# Tuning a nanobody against a PqqD family chaperone

The target is a lasso peptide biosynthesis PqqD family chaperone from Pseudonocardiaceae, possibly a single domain of it: MTLRLAEHVSLTSTADGAVLLDERTSRFWQLNPTGYTVLRTLLDGGDHDQVVGLLQTSSDVDPSQISADIADVVDQLCAAQLVVRR

The starting binder is a nanobody: EVQLVESGGGLVQPGGSLRLSCAASGFTSSSPFMAWFRQAPGKEREGVSGILTSDGSTYYADSVKGRFTISSDNAKNTVYLQMNSLRPEDTAVYYCARGELEPISGYLYHAEWYWGKGTLVTVSS

The predicted pose of the binder on its target:
Amino acid sequence: MTLRLAEHVSLTSTADGAVLLDERTSRFWQLNPTGYTVLRTLLDGGDHDQVVGLLQTSSDVDPSQISADIADVVDQLCAAQLVVRR
Amino acid sequence: EVQLVESGGGLVQPGGSLRLSCAASGFTSSSPFMAWFRQAPGKEREGVSGILTSDGSTYYADSVKGRFTISSDNAKNTVYLQMNSLRPEDTAVYYCARGELEPISGYLYHAEWYWGKGTLVTVSS
């Protein structure tokens, strides 16, 4: 799975996670720290297993639930037109 | 009971400056997102600038970068837009907007906007 930010979307790290701005529509979105970790890793060329590994280091959560959470975050970002799958 | 009141609009010559203010009142939570939008006649409303009040991060449309500066005075629940080097294409009604975060999921939130009434800026020789 390969992700890119959608055209005219900017991503800025913050103390509370990250902010995405759609510069064309000026709509604002916020990711919490976990969501930002998922997005940053995938944008940087990481894969699903790397993200699962990162999220497991501080969590008792079952890997299959982490996998489902990752898929949900990516689907929601795509639905909001903030990222594009390749 | 919630209000956003813009002020500072007016008629100005190209190359001139204006400073817009937006005072927020009646909101029960701290201000998470404040933004300025504008709408020129016959065009869609577009974003101009925004500020995230938690850490002061700012955003600007490419068309205004280097000319406009957003700032806030959180103690007064007020945001400002300093507009310099104004051009005729900056002519528009300028709206203040306050974003309330609404969850989409446990990881992602979008801003639901509360809008001010607008203040007219006309840039004309």

The site has two parts: a strand surface bearing Val19, Leu21 and Phe28, and a neighbouring helical region that includes Gly35, Val73 and Leu77. The binder's CDR1 and CDR2 loops meet the strands. Its CDR3 forms backbone hydrogen bonds with target Phe28, Gln30 and Asn32 and reaches the helices.

Every structure and binding effect here is computed, not measured in a laboratory. Residues are numbered sequentially along each chain, without an antibody numbering scheme. All mutations are in the binder, and each variant is compared with the parent sequence, the best design so far.

## L52G + L108F

How does L52G + L108F alter the way the binder recognises the target?

Result: Predicted recognition worsens sharply.

In the parent, CDR3 Leu108 nestles among target Trp29, Leu31, Gln76 and Leu77, while CDR2 Leu52 only grazes Thr14 and Val19. The variant cannot be placed reliably on the target, so its contacts are unknown. Phenylalanine may be too bulky, or glycine may loosen CDR2. The parent stays.

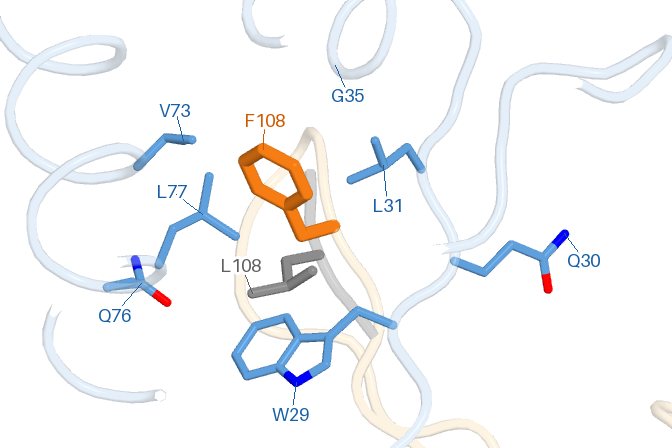
L108F near target Trp29, Leu31, Gln76 and Leu77, with the old side chain gray, the new one orange and target residues blue. Here and below, any dashes link polar atoms that lie close in one sampled model; some don't hold up in repeat predictions, and the text doesn't count them.

## T58A + Y107W

Would the T58A + Y107W variant hurt the binder's grip on the target?

Result: No, it is predicted to improve it.

CDR3 Tyr107 lies against target Asn32, Thr34, Gly35, Asp69 and Val73. Tryptophan gives up tyrosine's hydrogen bond to Asp69 but also reaches Val38, Leu55 and Ile70, plausibly filling a hydrophobic pocket between the helices. CDR2 position 58 makes no lasting contact either way, though an indirect effect is possible. Both mutations carry forward.

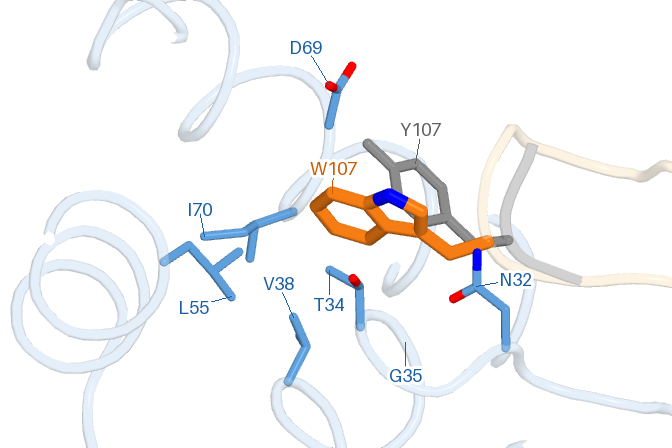
Y107W with target Gly35, Val38, Leu55, Asp69 and Ile70.

## Y59I + H110R

Does Y59I + H110R improve binding to the target?

Result: Yes, by a large predicted margin.

CDR2 Ile59 keeps tyrosine's contacts with target Thr12, Val19, Leu21 and Phe28 and adds Ser10 and Leu20. Binder Ala35 and Phe37 now also touch Phe28, suggesting that the compact side chain lets the surfaces settle closer. CDR3 Arg110 rests on target Trp29 as histidine did, despite bringing a positive charge near target Arg27. Both mutations carry forward.

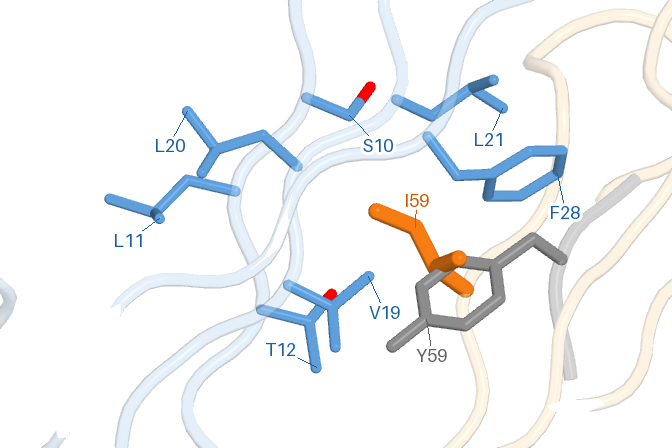
Y59I with target Ser10, Thr12, Val19, Leu20, Leu21 and Phe28.

## G50S + G106A

Does the G50S + G106A variant show enhanced affinity over the parent sequence?

Result: No, predicted affinity is greatly diminished.

CDR2 Ser50 presses on target Phe28, which glycine hardly reached. In CDR3, Ala106 loses the backbone hydrogen bond that Gly106 made to target Asn32. Either site may lack room for a side chain, or may need glycine's backbone freedom. The parent stays.

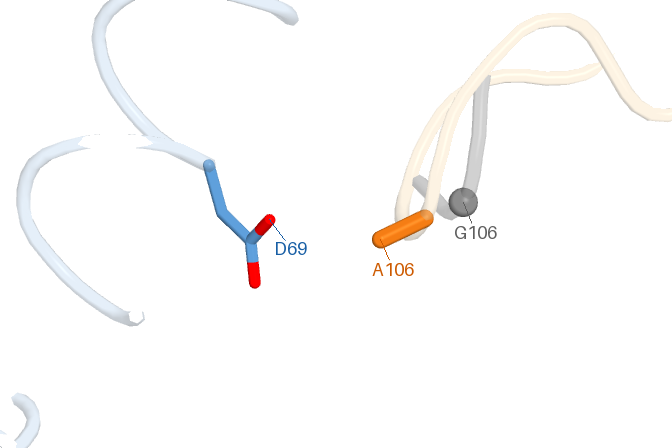
G106A beside target Asp69.

## L52I + L101F

How does L52I + L101F alter the way the binder recognises the target?

Result: Predicted recognition improves.

With isoleucine, CDR2 position 52 shifts from target Thr14 to the more hydrophobic Val19. CDR3 Phe101 keeps leucine's contact with target Gln30 and extends to Trp29. Both add nonpolar packing on the strands, and either could account for the gain. Both carry forward.

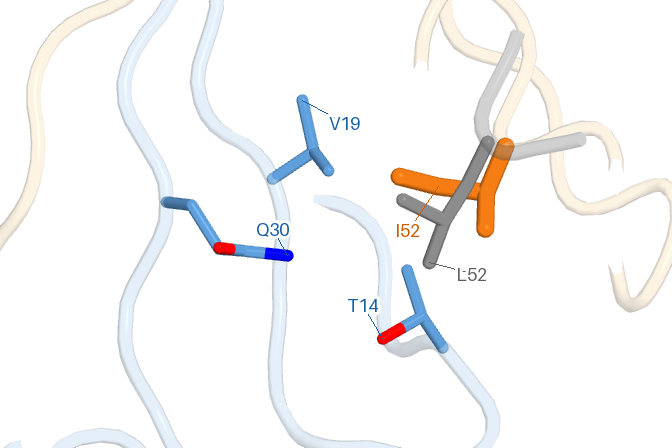
L52I with target Thr14, Val19 and Gln30.

## I59W + R110F

Would the I59W + R110F variant hurt the binder's grip on the target?

Result: Yes, it is predicted to weaken binding severely.

Binder Ile59 spans target Ser10 to Thr12, Val19 to Leu21, and Phe28. Tryptophan retains only Leu21 and Phe28, and binder Phe33 and Ile52 both leave Val19, as though the large ring props the surfaces apart. Phe110 still rests on target Trp29 and removes the charge beside Arg27. The parent stays.

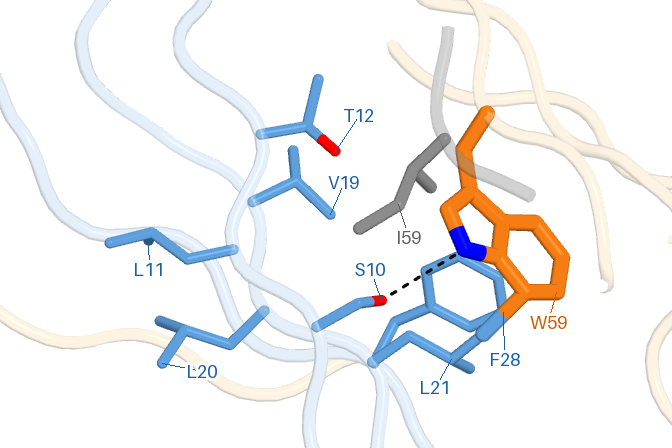
I59W with target Ser10, Thr12, Val19, Leu21 and Phe28.

## F101H + S105T

Does F101H + S105T improve binding to the target?

Result: No, it makes predicted binding much worse.

In CDR3, His101 gains a hydrogen bond to target Gln30 but loses phenylalanine's contact with Trp29. Thr105 leans on target Gln76, which serine only brushed. A polar ring may be a poor substitute for nonpolar packing, although threonine's branch could also strain the loop. The parent stays.

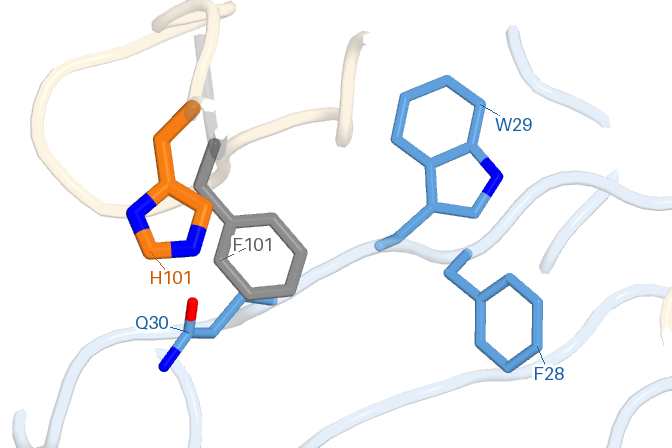
F101H with target Phe28, Trp29 and Gln30.

## I59Y + W107Y

Does the I59Y + W107Y variant show enhanced affinity over the parent sequence?

Result: No, predicted affinity falls steeply.

Both positions return to their starting residues. Binder Tyr59 touches only target Thr12 and Val19, much less than isoleucine covered. Tyr107 regains the hydrogen bond to target Asp69 but withdraws from Val38, Leu55 and Ile70. Packing thins in both parts of the site, a likely cause of the drop. The parent stays.

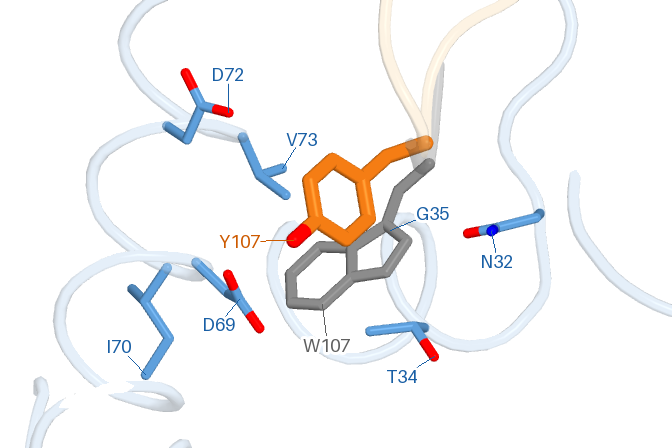
W107Y with target Asn32, Gly35, Asp69, Ile70 and Val73.

## I59Y + R110N

How does I59Y + R110N alter the way the binder recognises the target?

Result: Predicted recognition is much worse.

Replacing arginine, binder Asn110 hydrogen-bonds to target Arg27 and the Phe28 backbone, which looks favorable. But Tyr59 holds only target Leu21 and Phe28, and binder Phe33 and Ile52 lose Val19. This echoes Trp59, suggesting that large rings fit this position poorly. The parent stays.

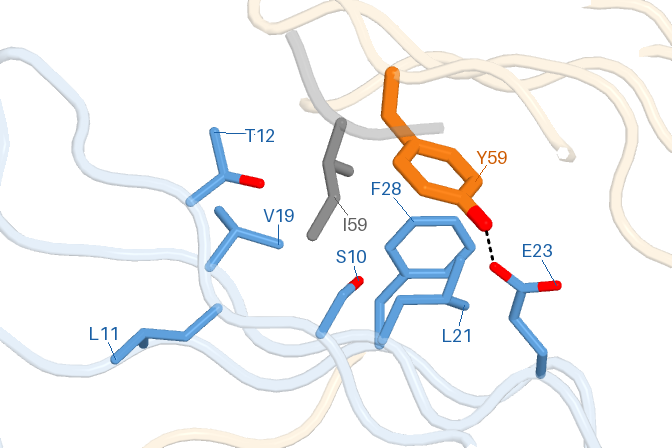
I59Y with target Thr12, Val19, Leu21 and Phe28.

## L108I + Y109H

Would the L108I + Y109H variant hurt the binder's grip on the target?

Result: Yes, weaker binding is expected.

In CDR3, Ile108 loses leucine's contact with target Leu31. His109 keeps the backbone pairing with target Gln30 but not tyrosine's packing against it. Neighbouring Trp107 also stops packing on target Asn32 and Gly35, so the loop seems to sit less snugly. The parent stays.

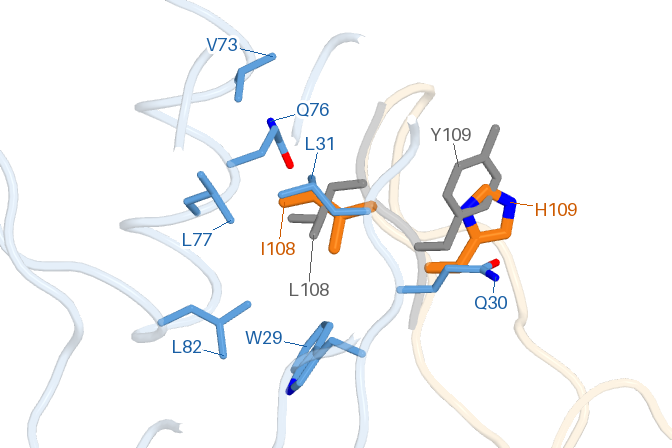
L108I + Y109H with target Trp29, Gln30, Leu31, Gln76 and Leu77.

## F33L + R110D

Does F33L + R110D improve binding to the target?

Result: No, it makes predicted binding worse.

Binder Asp110 turns the like-charge pairing with target Arg27 into a salt bridge. Meanwhile, CDR1 Leu33 keeps target Phe28 but loses phenylalanine's contact with Val19, and Trp107 slips from Asn32 and Gly35. An exposed salt bridge often contributes little, and here it may be outweighed by lost packing. The parent stays.

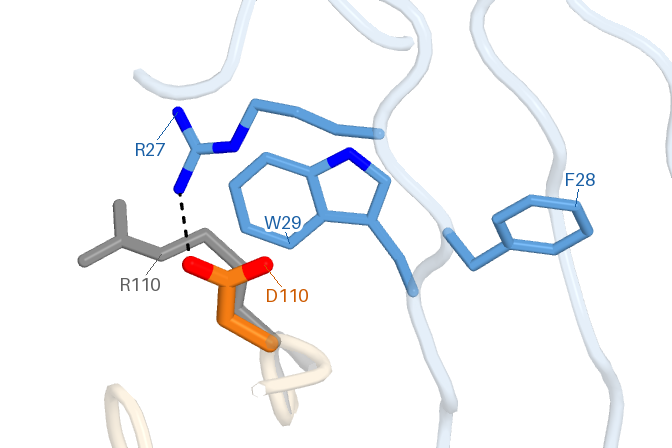
R110D with target Arg27, Phe28 and Trp29.

## W107Y + Y109F

Does the W107Y + Y109F variant show enhanced affinity over the parent sequence?

Result: No, predicted affinity is comparable.

Binder Tyr107 trades tryptophan's deeper packing for the hydrogen bond to target Asp69. Phe109 meets target Gln30 just as tyrosine did. Tryptophan is therefore dispensable in this combination, which hints that I59Y drove the decline in I59Y + W107Y. The parent stays.

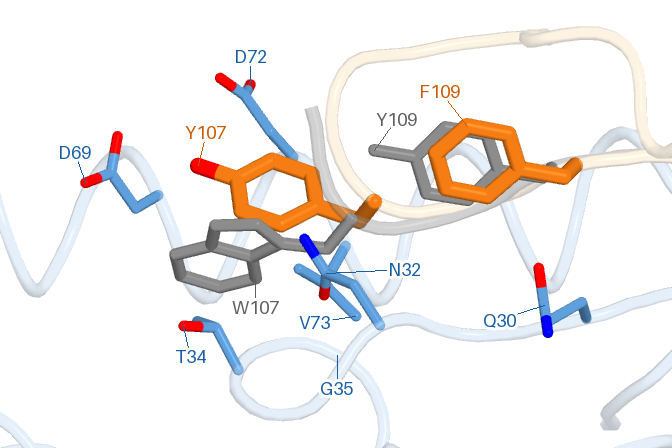
W107Y + Y109F with target Gln30, Asn32, Asp69 and Val73.

## S57F + Y109H

How does S57F + Y109H alter the way the binder recognises the target?

Result: Predicted recognition worsens greatly.

CDR2 Phe57 touches target Thr14, as serine did, so its bulk finds no new partner. Binder His109 again loses packing on target Gln30, and Trp107 loses Ile70. Both histidine variants suggest that position 109 prefers a larger, less polar ring, though neither isolates it. The parent stays.

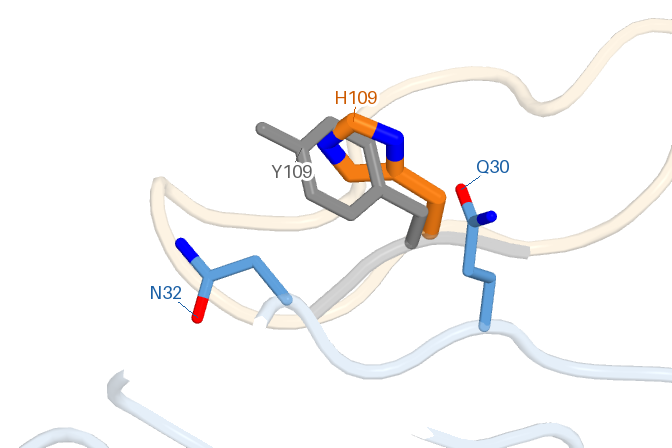
Y109H with target Gln30 and Asn32.

## F33W + D55E

Would the F33W + D55E variant hurt the binder's grip on the target?

Result: Yes, a large loss of binding is predicted.

CDR2 Glu55 keeps aspartate's hydrogen bond to the target Ala15 backbone, but its longer side chain brings negative charge near target Asp16. Binder Trp33 touches the same Val19 and Phe28 as phenylalanine, while Phe101 loses Trp29. Repulsion, crowding or both may be responsible. The parent stays.

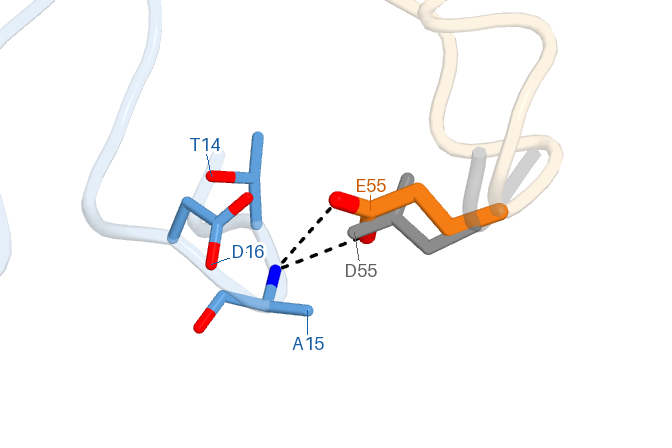
D55E with target Thr14, Ala15 and Asp16.

## Y109F + A111K

Does Y109F + A111K improve binding to the target?

Result: No, predicted binding is far worse.

CDR3 Phe109 and Lys111 preserve the backbone pairing and packing with target Gln30 and Phe28, respectively. Yet binder Trp107 loses packing on target Asn32, Gly35 and Val38. Perhaps the long, charged lysine displaces the loop from a spot that suits alanine. The parent stays.

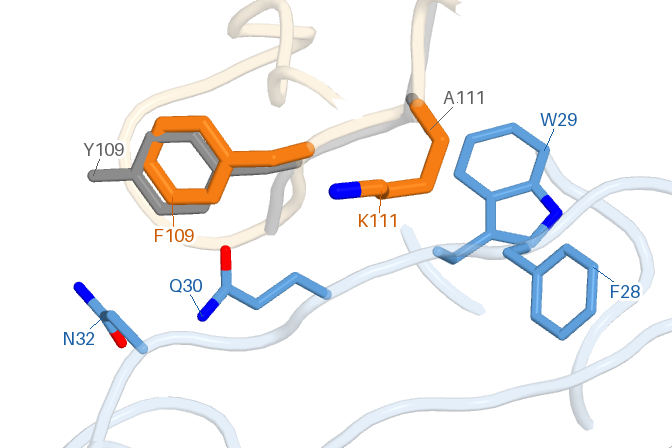
Y109F + A111K with target Phe28, Trp29, Gln30 and Asn32.

## A58L + Y109F

Does the A58L + Y109F variant show enhanced affinity over the parent sequence?

Result: No, predicted affinity is diminished.

Binder Leu58, like alanine, merely skims target Thr12, and Phe109 reproduces tyrosine's contacts with target Gln30. The contacts do not explain this decline. The parent stays.

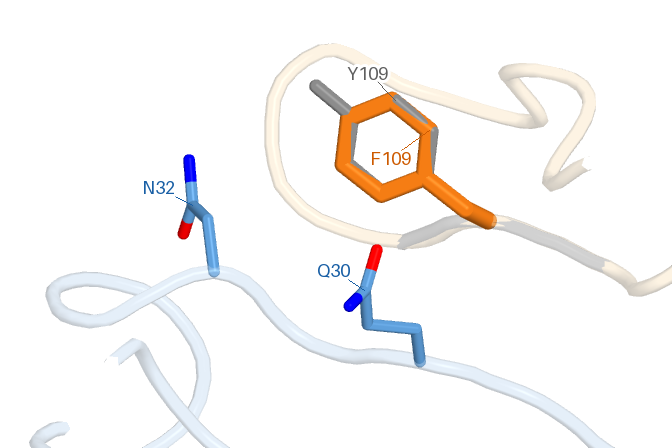
Y109F with target Gln30 and Asn32.

## The resulting design

The best design combines L52I + T58A + Y59I + L101F + Y107W + H110R. It is predicted to bind far better than the starting nanobody, with a confidently modelled interface.

Its sequence is: EVQLVESGGGLVQPGGSLRLSCAASGFTSSSPFMAWFRQAPGKEREGVSGIITSDGSAIYADSVKGRFTISSDNAKNTVYLQMNSLRPEDTAVYYCARGEFEPISGWLYRAEWYWGKGTLVTVSS

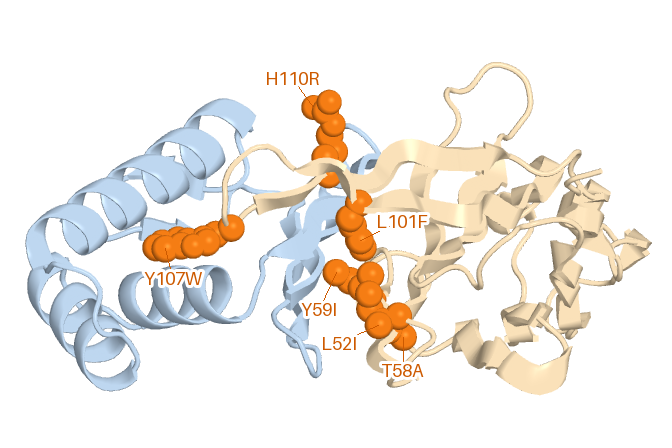
The final complex, with the target pale blue, the binder pale orange and side chains that differ from the start as orange spheres.

## What this target wants from a binder

Mutations always came in pairs, so preferences at single positions are inferences.

On the strands, the predictions favor close hydrophobic packing around target Val19, Leu21 and Phe28. The clearest signal is compact, branched Ile59, supported by binder Phe33 and Ile52. Binder Phe101 adds nonpolar contact with target Trp29.

Along the strand edge, they favor a CDR3 whose backbone at positions 107, 109 and 111 pairs with target Asn32, Gln30 and Phe28. Toward the helices, they favor leucine at 108 and an aromatic ring at 107. Tryptophan reaches deepest, though tyrosine does comparably alongside Phe109.

The predictions argue against large rings at binder position 59, histidine at 101 or 109, and enlarging Gly50 and Gly106 together. Lysine at 111 and glutamate at 55, near target Asp16, also warrant caution. Throughout, they favor preserving the snug fit over adding polar contacts: neither hydrogen bonds nor a salt bridge from position 110 rescued a variant that lost packing elsewhere.